# Antibody Fv designs against a Hyphomonadaceae GIY-YIG domain protein

A strand tryptophan marked the binding site on this GIY-YIG domain-containing protein from Hyphomonadaceae, and the starting Fv laid its CDR-H3 against it. All structures and binding effects here were computed, not measured, and may be mistaken.

Target sequence: MRDAGPAIWIYMLRCSNGAYYTGTYRGADVTVRVYEHNTRKFADSYTGRYLPVELAWCAASESIIDAVAFERQIKGWSRAKKDALIRGDYDALPALSRNRQQRNTSS

Starting Fv: VH: QVQLQESGPGLVKPSETLSLTCTVSGYSITRFFNWNWIRQPFGKGLEWMGYISSRGGTYFNPSLKNRVTISRDTSKNQFSLKLSSVTAADTAVYYCARTNSMFRLGYWGQGTTVTVSS VL: DIQMTQSPSSLSASVGDRVTITCRASQDISKFLNWYQQKPGKAPKLLIYYASRLQSGVPSRFSGSGSGTDYTFTISSLQPEDIATYFCQQGYTYYSTFGGGTKLEIK

Modelled complex:
């Protein structure tokens, strides 16, 4: 028997106006969700006004509860924090039980 | 800074079990991301062996499925590899690595050589 | 299982040359294709992720492109320190698959 692997994703899209949209996705291929946005399946969402969108960032989760918690945390981040996340400069995703967004960088 | 370091015996006899440990500093293995074992026979390519997730789920290379076990000791922030019934074909450099966002392997240990020989 | 066919297996070029390496996936991998540099006795170092995005701290002479099954890695102006073996890796599935590598030498 082979494992199916994780099927839950947290993602961030870059909209045509430069804004970020965050979401969660259940499925084998998170880029299917990008296609769904670009074909107006979610026409009433923020993304529907600022198509096309592109995948800016994603990560896998085994737990929908964890994915939703992380998505809500990221959604509330400043533009600067979202940019740092995309670049990989922000290495601390919150622990499952607590949201910790700040990290002291001391020399 | 996130750092990964492999440790374990460098010599293993045929038919025995290879056992390695990766010690992680600067990031909790239970926080997020997947924790991988990857090997490279001398002069050859890289082969992904499996990972243990931040929640303890294990996933293995289908070609190695019956020989590989991955476990963790969260109190020591360590995860470990066991490969059973080894032969000379299992001689390789063994790396531990973290899967980052966008499914990239962003952090690697320095690697440890394991030789399978009588 | 997704197989990655990387070519060429070895390459010799002069300082300043443009170098191109290719990887082909046995199926569509939705741009989840990463490129690594490995120097002798060292672990691989991530250079490019998601087909074309430059990892933080990597020189801009390195670039990548492609979609679907066909992906290309380019060094725009070869430097002496670029002597290494280069690998592609698909990150589309829970299991990772690596290309066979390209050993790059400088004349």
């Amino acid at each position: 028997m082979r494992d199916a692997g994780p099927a839950i994703w947290i993602y961030m899209l870059r909209c045509s106006n430069g804004a970020y949209y965050t979401g969660t996705y259940r499925g084998a291929d998170v880029t299917v969700r990008v296609y769904e946005h670009n074909t107006r399946k979610f026409a009433d969402s923020y993304t529907g006004r600022y198509l096309p969108v592109e995948l800016a960032w994603c990560a896998a989760s085994e737990s929908i509860i964890d994915a939703v918690a992380f998505e809500r945390q990221i959604k509330g981040w400043s533009r600067a924090k979202k940019d740092a996340l995309i670049r990989g400069d922000y290495d601390a995703l919150p622990a499952l039980s607590r949201n910790r967004q700040q990290r002291n960088t001391s020399s | 800074q996130v750092q990964l370091q492999e440790s374990g015996p460098g010599l293993v006899k045929p038919s025995e079990t290879l056992s390695l440990t990766c010690t992680v500093s600067g990031y909790s293995i239970t926080r997020f991301f997947n924790w991988n074992w990857i090997r490279q026979p001398f002069g050859k390519g890289l082969e992904w062996m499996g990972y243990i997730s931040s929640r303890g789920g294990t996933y293995f290379n289908p070609s190695l499925k019956n020989r590989v076990t991955i476990s963790r000791d969260t109190s020591k922030n360590q995860f470990s590899l066991k490969l059973s019934s080894v032969t000379a074909a299992d001689t390789a450099v063994y790396y531990c690595a973290r899967t980052n966002s966008m499914f990239r392997l962003g952090y690697w240990g320095q690697g440890t050589t394991v030789t399978v020989s009588s | 299982d997704i197989q990655m066919t990387q070519s060429p297996s070895s390459l010799s070029a002069s300082v300043g040359d443009r170098v191109t390496i290719t990887c082909r996936a046995s199926q569509d991998i939705s741009k989840f294709l990463n490129w690594y540099q490995q120097k002798p006795g060292k672990a691989p170092k991530l250079l490019i992720y998601y087909a074309s995005r430059l990892q933080s701290g990597v020189p801009s002479r390195f670039s990548g492109s492609g979609s679907g099954t066909d992906y290309t890695f380019t060094i725009s102006s070869l430097q002496p320190e670029d002597i290494a073996t280069y690998f592609c890796q698909q990150g589309y599935t829970y299991y990772s698959t690596f290309g066979g590598g390209t050993k790059l030498e400088i004349k």

Numbering is sequential along each chain, not an antibody scheme. Residues without a heavy-chain or light-chain label are the target's. Each mutant was made from, and compared with, the best design so far, called the incumbent.

## CDR-H1 beside target D91

The first replacement was heavy-chain Y27F, at a CDR-H1 tyrosine that rested against D91. The mutant was predicted to be a weaker binder than the incumbent. The phenylalanine only grazed Y90 and D91, and the salt bridge from heavy-chain R98 to D91 disappeared. This acidic edge may prefer a side chain with a polar group.

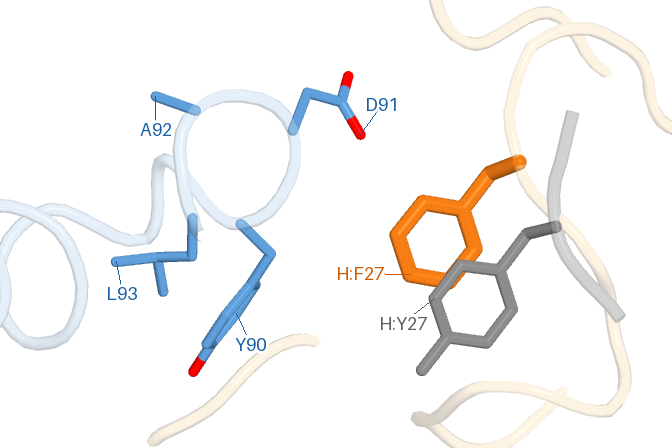
Heavy-chain Y27F near Y90 and D91, with the old side chain gray, the new one orange and target residues blue. These views use one predicted model apiece and draw its polar contacts as dashes; only those that persist from model to model count as bonds in the text.

Heavy-chain Y27R put arginine in place of the same tyrosine. This mutant was expected to bind about as well as the incumbent, which stayed. The arginine paired with D91 and hydrogen-bonded to the Y90 backbone, but contacts lost at A59, V30 and D3 may have offset that.

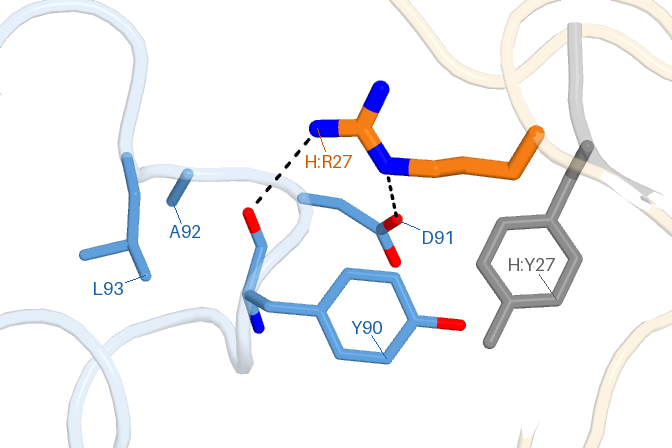
Heavy-chain Y27R near Y90 and D91.

## The light chain and CDR-H3 across the target strands

Light-chain F32H changed a CDR-L1 ring that lay against V30, T31, L55 and C58. In short, predicted binding was much worse. Histidine kept only a faint contact with T31. A smaller, more polar ring probably suited this largely nonpolar patch poorly.

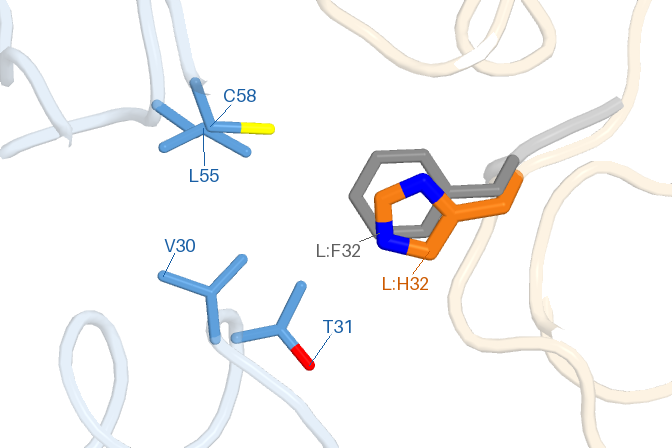
Light-chain F32H with V30, T31, L55 and C58.

Next came heavy-chain F33S with light-chain Y92T/Y94F. Heavy-chain F33 had brushed D91, light-chain Y92 had hydrogen-bonded to D29, and light-chain Y94 had lain along D3 to G5, bonding to the D3 backbone. The bottom line was poorer predicted binding. Serine and threonine made no steady contact, and the phenylalanine moved to R2. Shortening two aromatics and removing a hydroxyl could each have contributed.

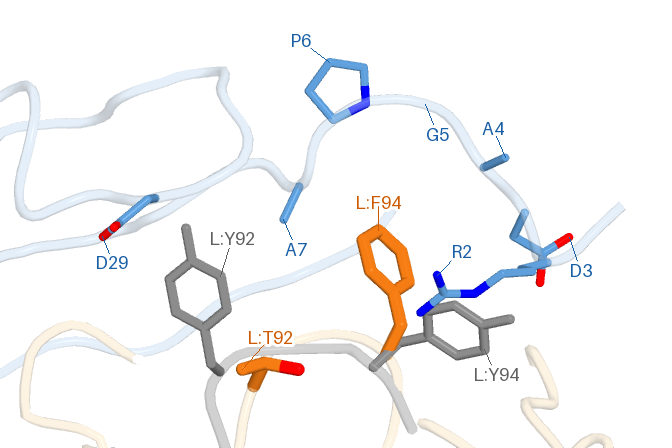
Light-chain Y92T/Y94F with R2 to A7 and D29.

Heavy-chain S101G/M102F was combined with light-chain Y94E. The serine had hydrogen-bonded to W57, the methionine had covered L55, W57 and C58, and the tyrosine had lain along D3 to G5. The mutant was computed to be a tighter binder and became the incumbent.

The pose shifted. Heavy-chain F102 added A56 to its contacts and kept the backbone-to-backbone hydrogen bond with C58, while the glycine hardly touched the strand and the glutamate met A4. Heavy-chain F33 reached W57, and light-chain F32 reached W9. Better seating on the strands was a plausible cause, though no replacement was isolated.

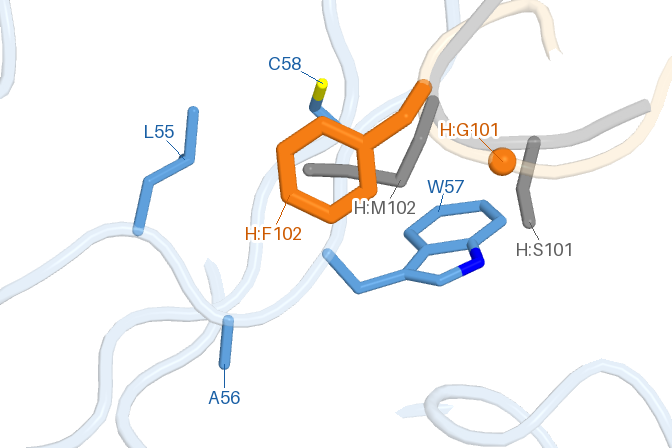
Heavy-chain S101G/M102F along L55 to C58.

Heavy-chain Y27H/F102M with light-chain S30K altered the tyrosine on D91, the ring on L55 to C58, and a serine bonded to D29. Their predicted effect was to leave binding as it was, so they were not kept. Histidine grazed Y90, lysine leaned on T31, and methionine gave up A56 but held the C58 backbone bond. This suggested that heavy-chain position 102 could take either large hydrophobic residue.

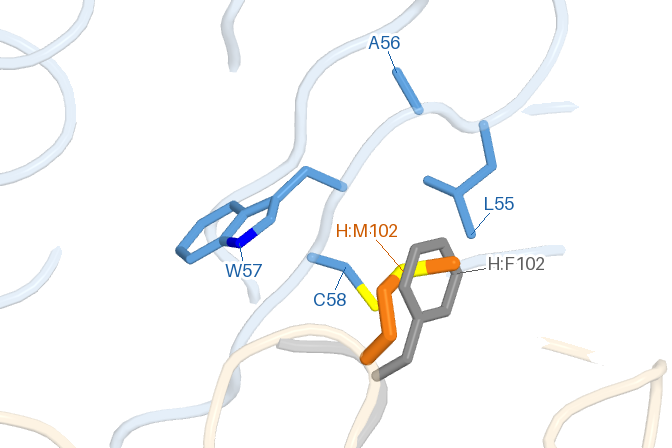
Heavy-chain F102M along L55 to C58.

In heavy-chain F60L/F102V/F103G, the first phenylalanine had no steady contact, the second covered L55 to C58, and the third sat against W9 and A60. The mutant was a far weaker binder in the model. Leucine just reached M1, valine lost L55 and A56, and glycine held nothing. The C58 backbone bond survived, so the loss of hydrophobic bulk in CDR-H3 was the likelier explanation.

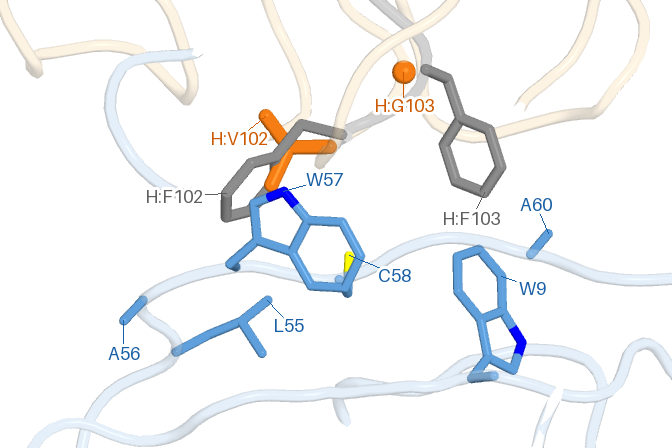
Heavy-chain F102V/F103G with W9, L55 to C58 and A60.

## The Y90 side and the rim of the site

Heavy-chain R31N/N100D came with light-chain Y92Q. The arginine had hydrogen-bonded to Y90, the asparagine had skimmed G88, and the tyrosine had bonded to D29. This mutant was expected to bind more avidly and took over as incumbent. Heavy-chain D100 now hydrogen-bonded to Y90, and heavy-chain F33 and R98 also settled against that ring. Heavy-chain N31 and light-chain Q92 made little contact. Gathering around Y90 may have outweighed the lost bonds, although the replacements were not separated.

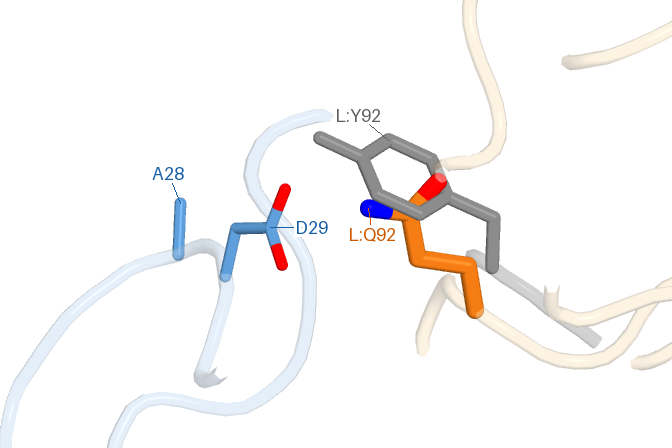
Light-chain Y92Q beside A28 and D29.

Heavy-chain F103R with light-chain S30Y/Y49G changed the ring on W9 and A60, the serine bonded to D29, and a framework tyrosine grazing I86. The short version was worse predicted binding. Arginine kept W9 but not A60, the new tyrosine rested on T31 without the D29 bond, and glycine made no steady contact. Placing a charge on a hydrophobic patch was one possible cost.

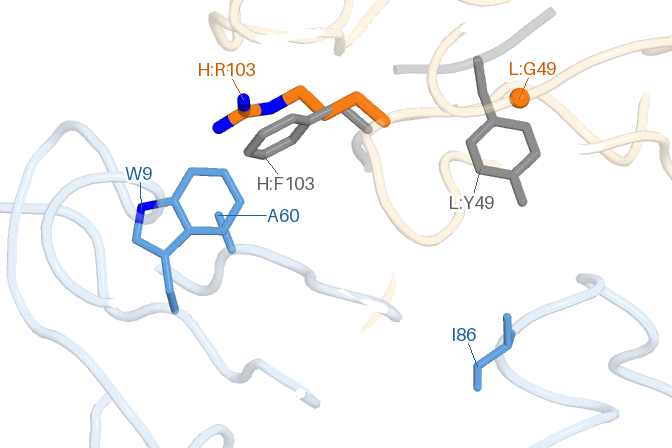
Heavy-chain F103R and light-chain Y49G with W9, A60 and I86.

Heavy-chain R55Q/R104Y and light-chain Y50W replaced a salt bridge partner of D66, an arginine bonded to the L85 and I86 backbone, and a ring on L55. On balance, predicted binding was poorer. Glutamine still hydrogen-bonded to D66 and tryptophan still met L55, but the new tyrosine only brushed G88 and Y90. Losing the charge pair and the arginine's backbone bonds probably mattered.

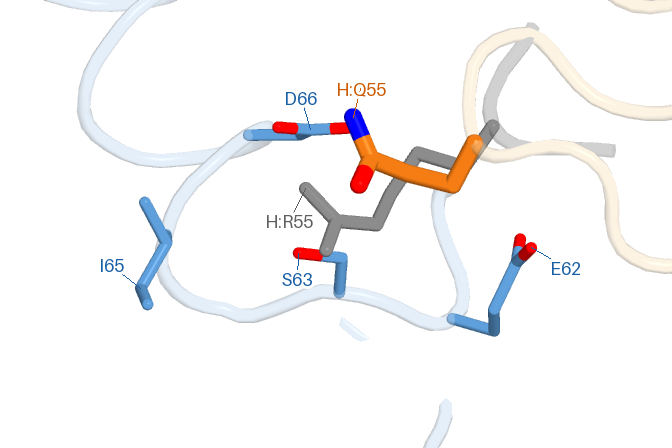
Heavy-chain R55Q near E62, S63 and D66.

Heavy-chain Y107P with light-chain S30L/R53Y changed residues that touched Y90, D29 and the L55 backbone, respectively. The mutant was predicted to be on par with the incumbent and was not carried forward. Each new residue kept its partner, though leucine could not hydrogen-bond to D29. These positions appeared fairly tolerant.

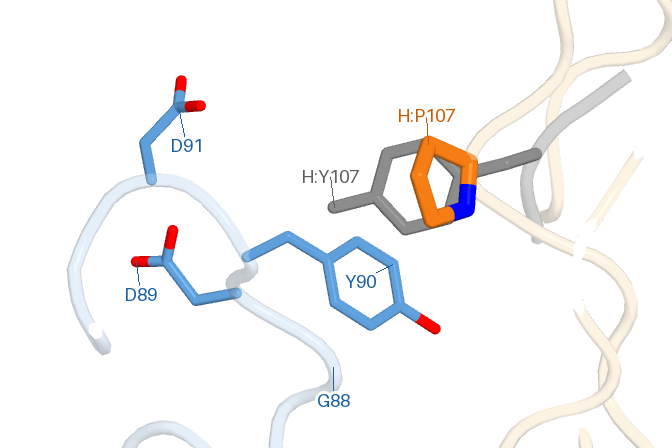
Heavy-chain Y107P beside G88 to D91.

Heavy-chain F32L/Y59S/R104L altered a ring set among I10, A59, S61 and F70, a tyrosine skimming E62, and the arginine on the L85 and I86 backbone. Together they were predicted to weaken binding. Heavy-chain L32 reached only I10 and F70, and the other two lost steady contact. A less filled hollow and missing backbone bonds were both plausible causes.

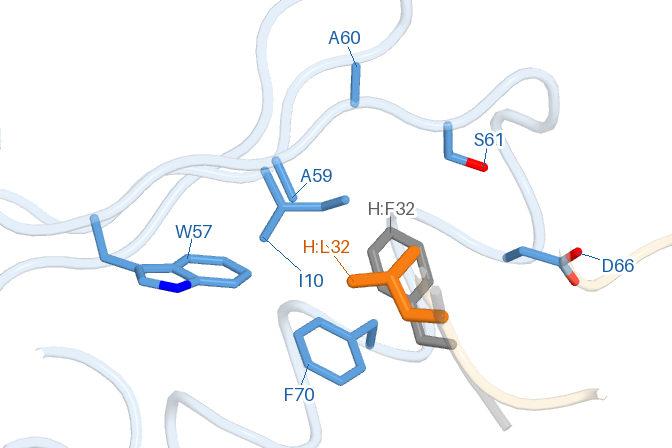
Heavy-chain F32L among I10, A59, S61 and F70.

Heavy-chain D100A with light-chain Y50D/T93N changed the aspartate bonded to Y90, the ring on L55, and a threonine barely reaching D3. The mutant was predicted to be a much weaker binder. It could not be placed reliably on the target, so its contacts offered no explanation. On chemical grounds, alanine could not keep the Y90 bond, and aspartate was a poor neighbor for L55.

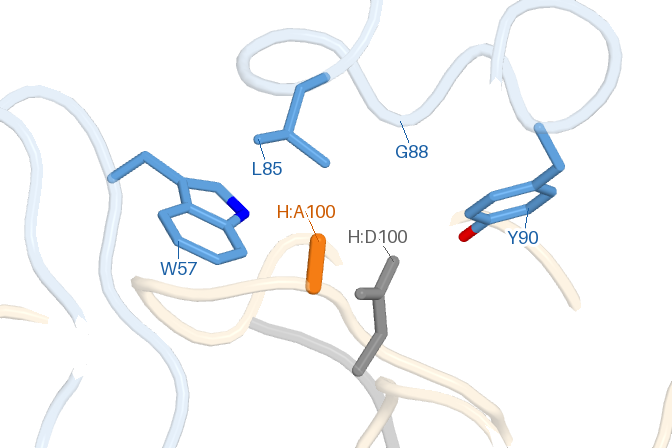
Heavy-chain D100A near W57, L85, G88 and Y90.

Heavy-chain F32V came with light-chain F32Y/R53T. The heavy-chain ring had filled the hollow by I10 and F70, the light-chain ring had touched W9, T31 and C58, and the arginine had bonded to the L55 backbone. This mutant was predicted to bind less avidly than the incumbent. Valine kept only F70, and threonine lost contact. Tyrosine retained W9 and bonded to D29 but left T31 and C58. Reduced packing at both ring positions may have been responsible.

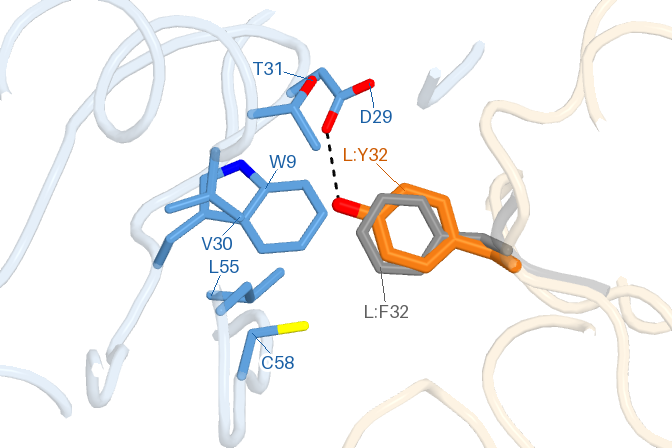
Light-chain F32Y with W9, D29, T31 and C58.

## From Y90 to the target's C-terminal loop

Heavy-chain R98L replaced an arginine at the base of CDR-H3 that leaned on Y90 and no longer paired with D91. The upshot was better predicted binding, and the mutant became the incumbent. Leucine itself scarcely touched Y90, but heavy-chain V2 and Y27 closed onto it, and the backbone of heavy-chain Q1 bonded to D91. The benefit seemed indirect, perhaps because removing a long, charged side chain made room for its neighbors.

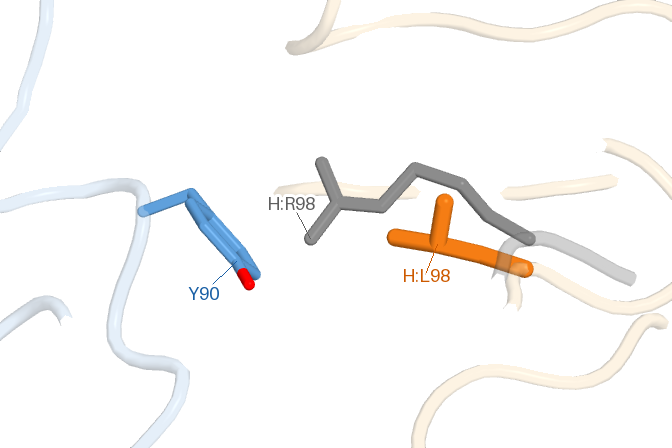
Heavy-chain R98L beside Y90.

Heavy-chain S28A changed a serine that touched target R98 and shared a backbone hydrogen bond with L96. The bottom line was no predicted change, and serine stayed. Alanine preserved both contacts, so the hydroxyl appeared dispensable.

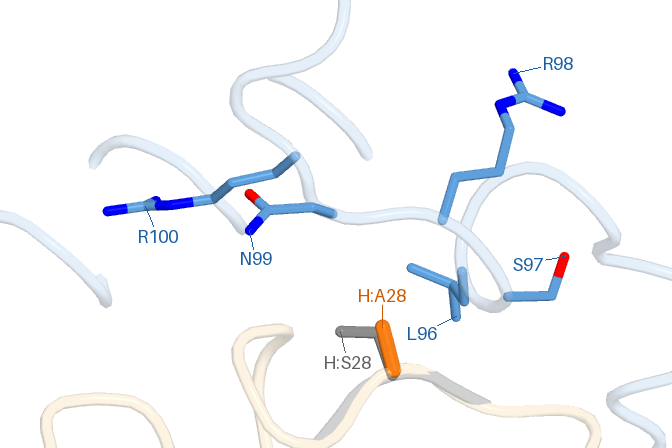
Heavy-chain S28A along target L96 to R100.

## What the target wants from a binder

The best design carried heavy-chain R31N/R98L/N100D/S101G/M102F and light-chain Y92Q/Y94E. It had a confidently modelled interface and was predicted to bind far better than the starting Fv.

Final Fv: VH: QVQLQESGPGLVKPSETLSLTCTVSGYSITNFFNWNWIRQPFGKGLEWMGYISSRGGTYFNPSLKNRVTISRDTSKNQFSLKLSSVTAADTAVYYCALTDGFFRLGYWGQGTTVTVSS VL: DIQMTQSPSSLSASVGDRVTITCRASQDISKFLNWYQQKPGKAPKLLIYYASRLQSGVPSRFSGSGSGTDYTFTISSLQPEDIATYFCQQGQTEYSTFGGGTKLEIK

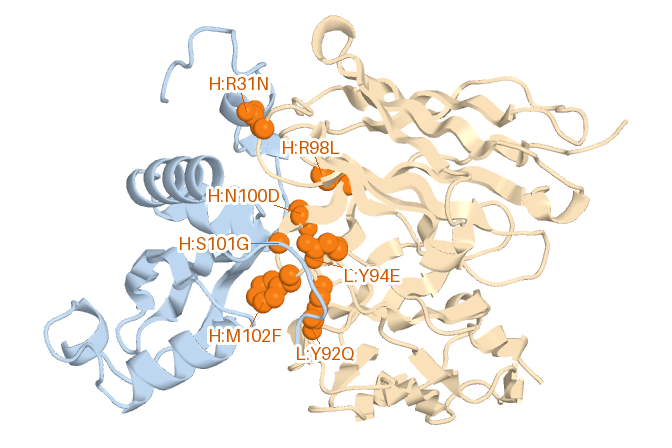
The final complex, with the target pale blue, the binder pale orange and side chains that differ from the start as orange spheres.

The predictions favored large hydrophobic side chains over the target's strands. That meant phenylalanine or methionine at heavy-chain 102, with its backbone bonded to C58, and phenylalanine at heavy-chain 103 on W9 and A60. Phenylalanine was also favored at heavy-chain 32 by I10 and F70, and at light-chain 32 by W9, T31 and C58.

Around Y90, they favored aspartate at heavy-chain 100, leucine over arginine at heavy-chain 98, and aromatic packing from heavy-chain Y27 and F33. At the rim, the preferred designs kept heavy-chain R55 on D66 and heavy-chain R104 on the I86 backbone.

The clearest replacements to avoid were light-chain F32H and heavy-chain Y27F, each tested alone. Shrinking the central aromatics, putting charge against W9 or L55, and replacing heavy-chain R104 also went with weaker predicted binding, though only in combined mutants.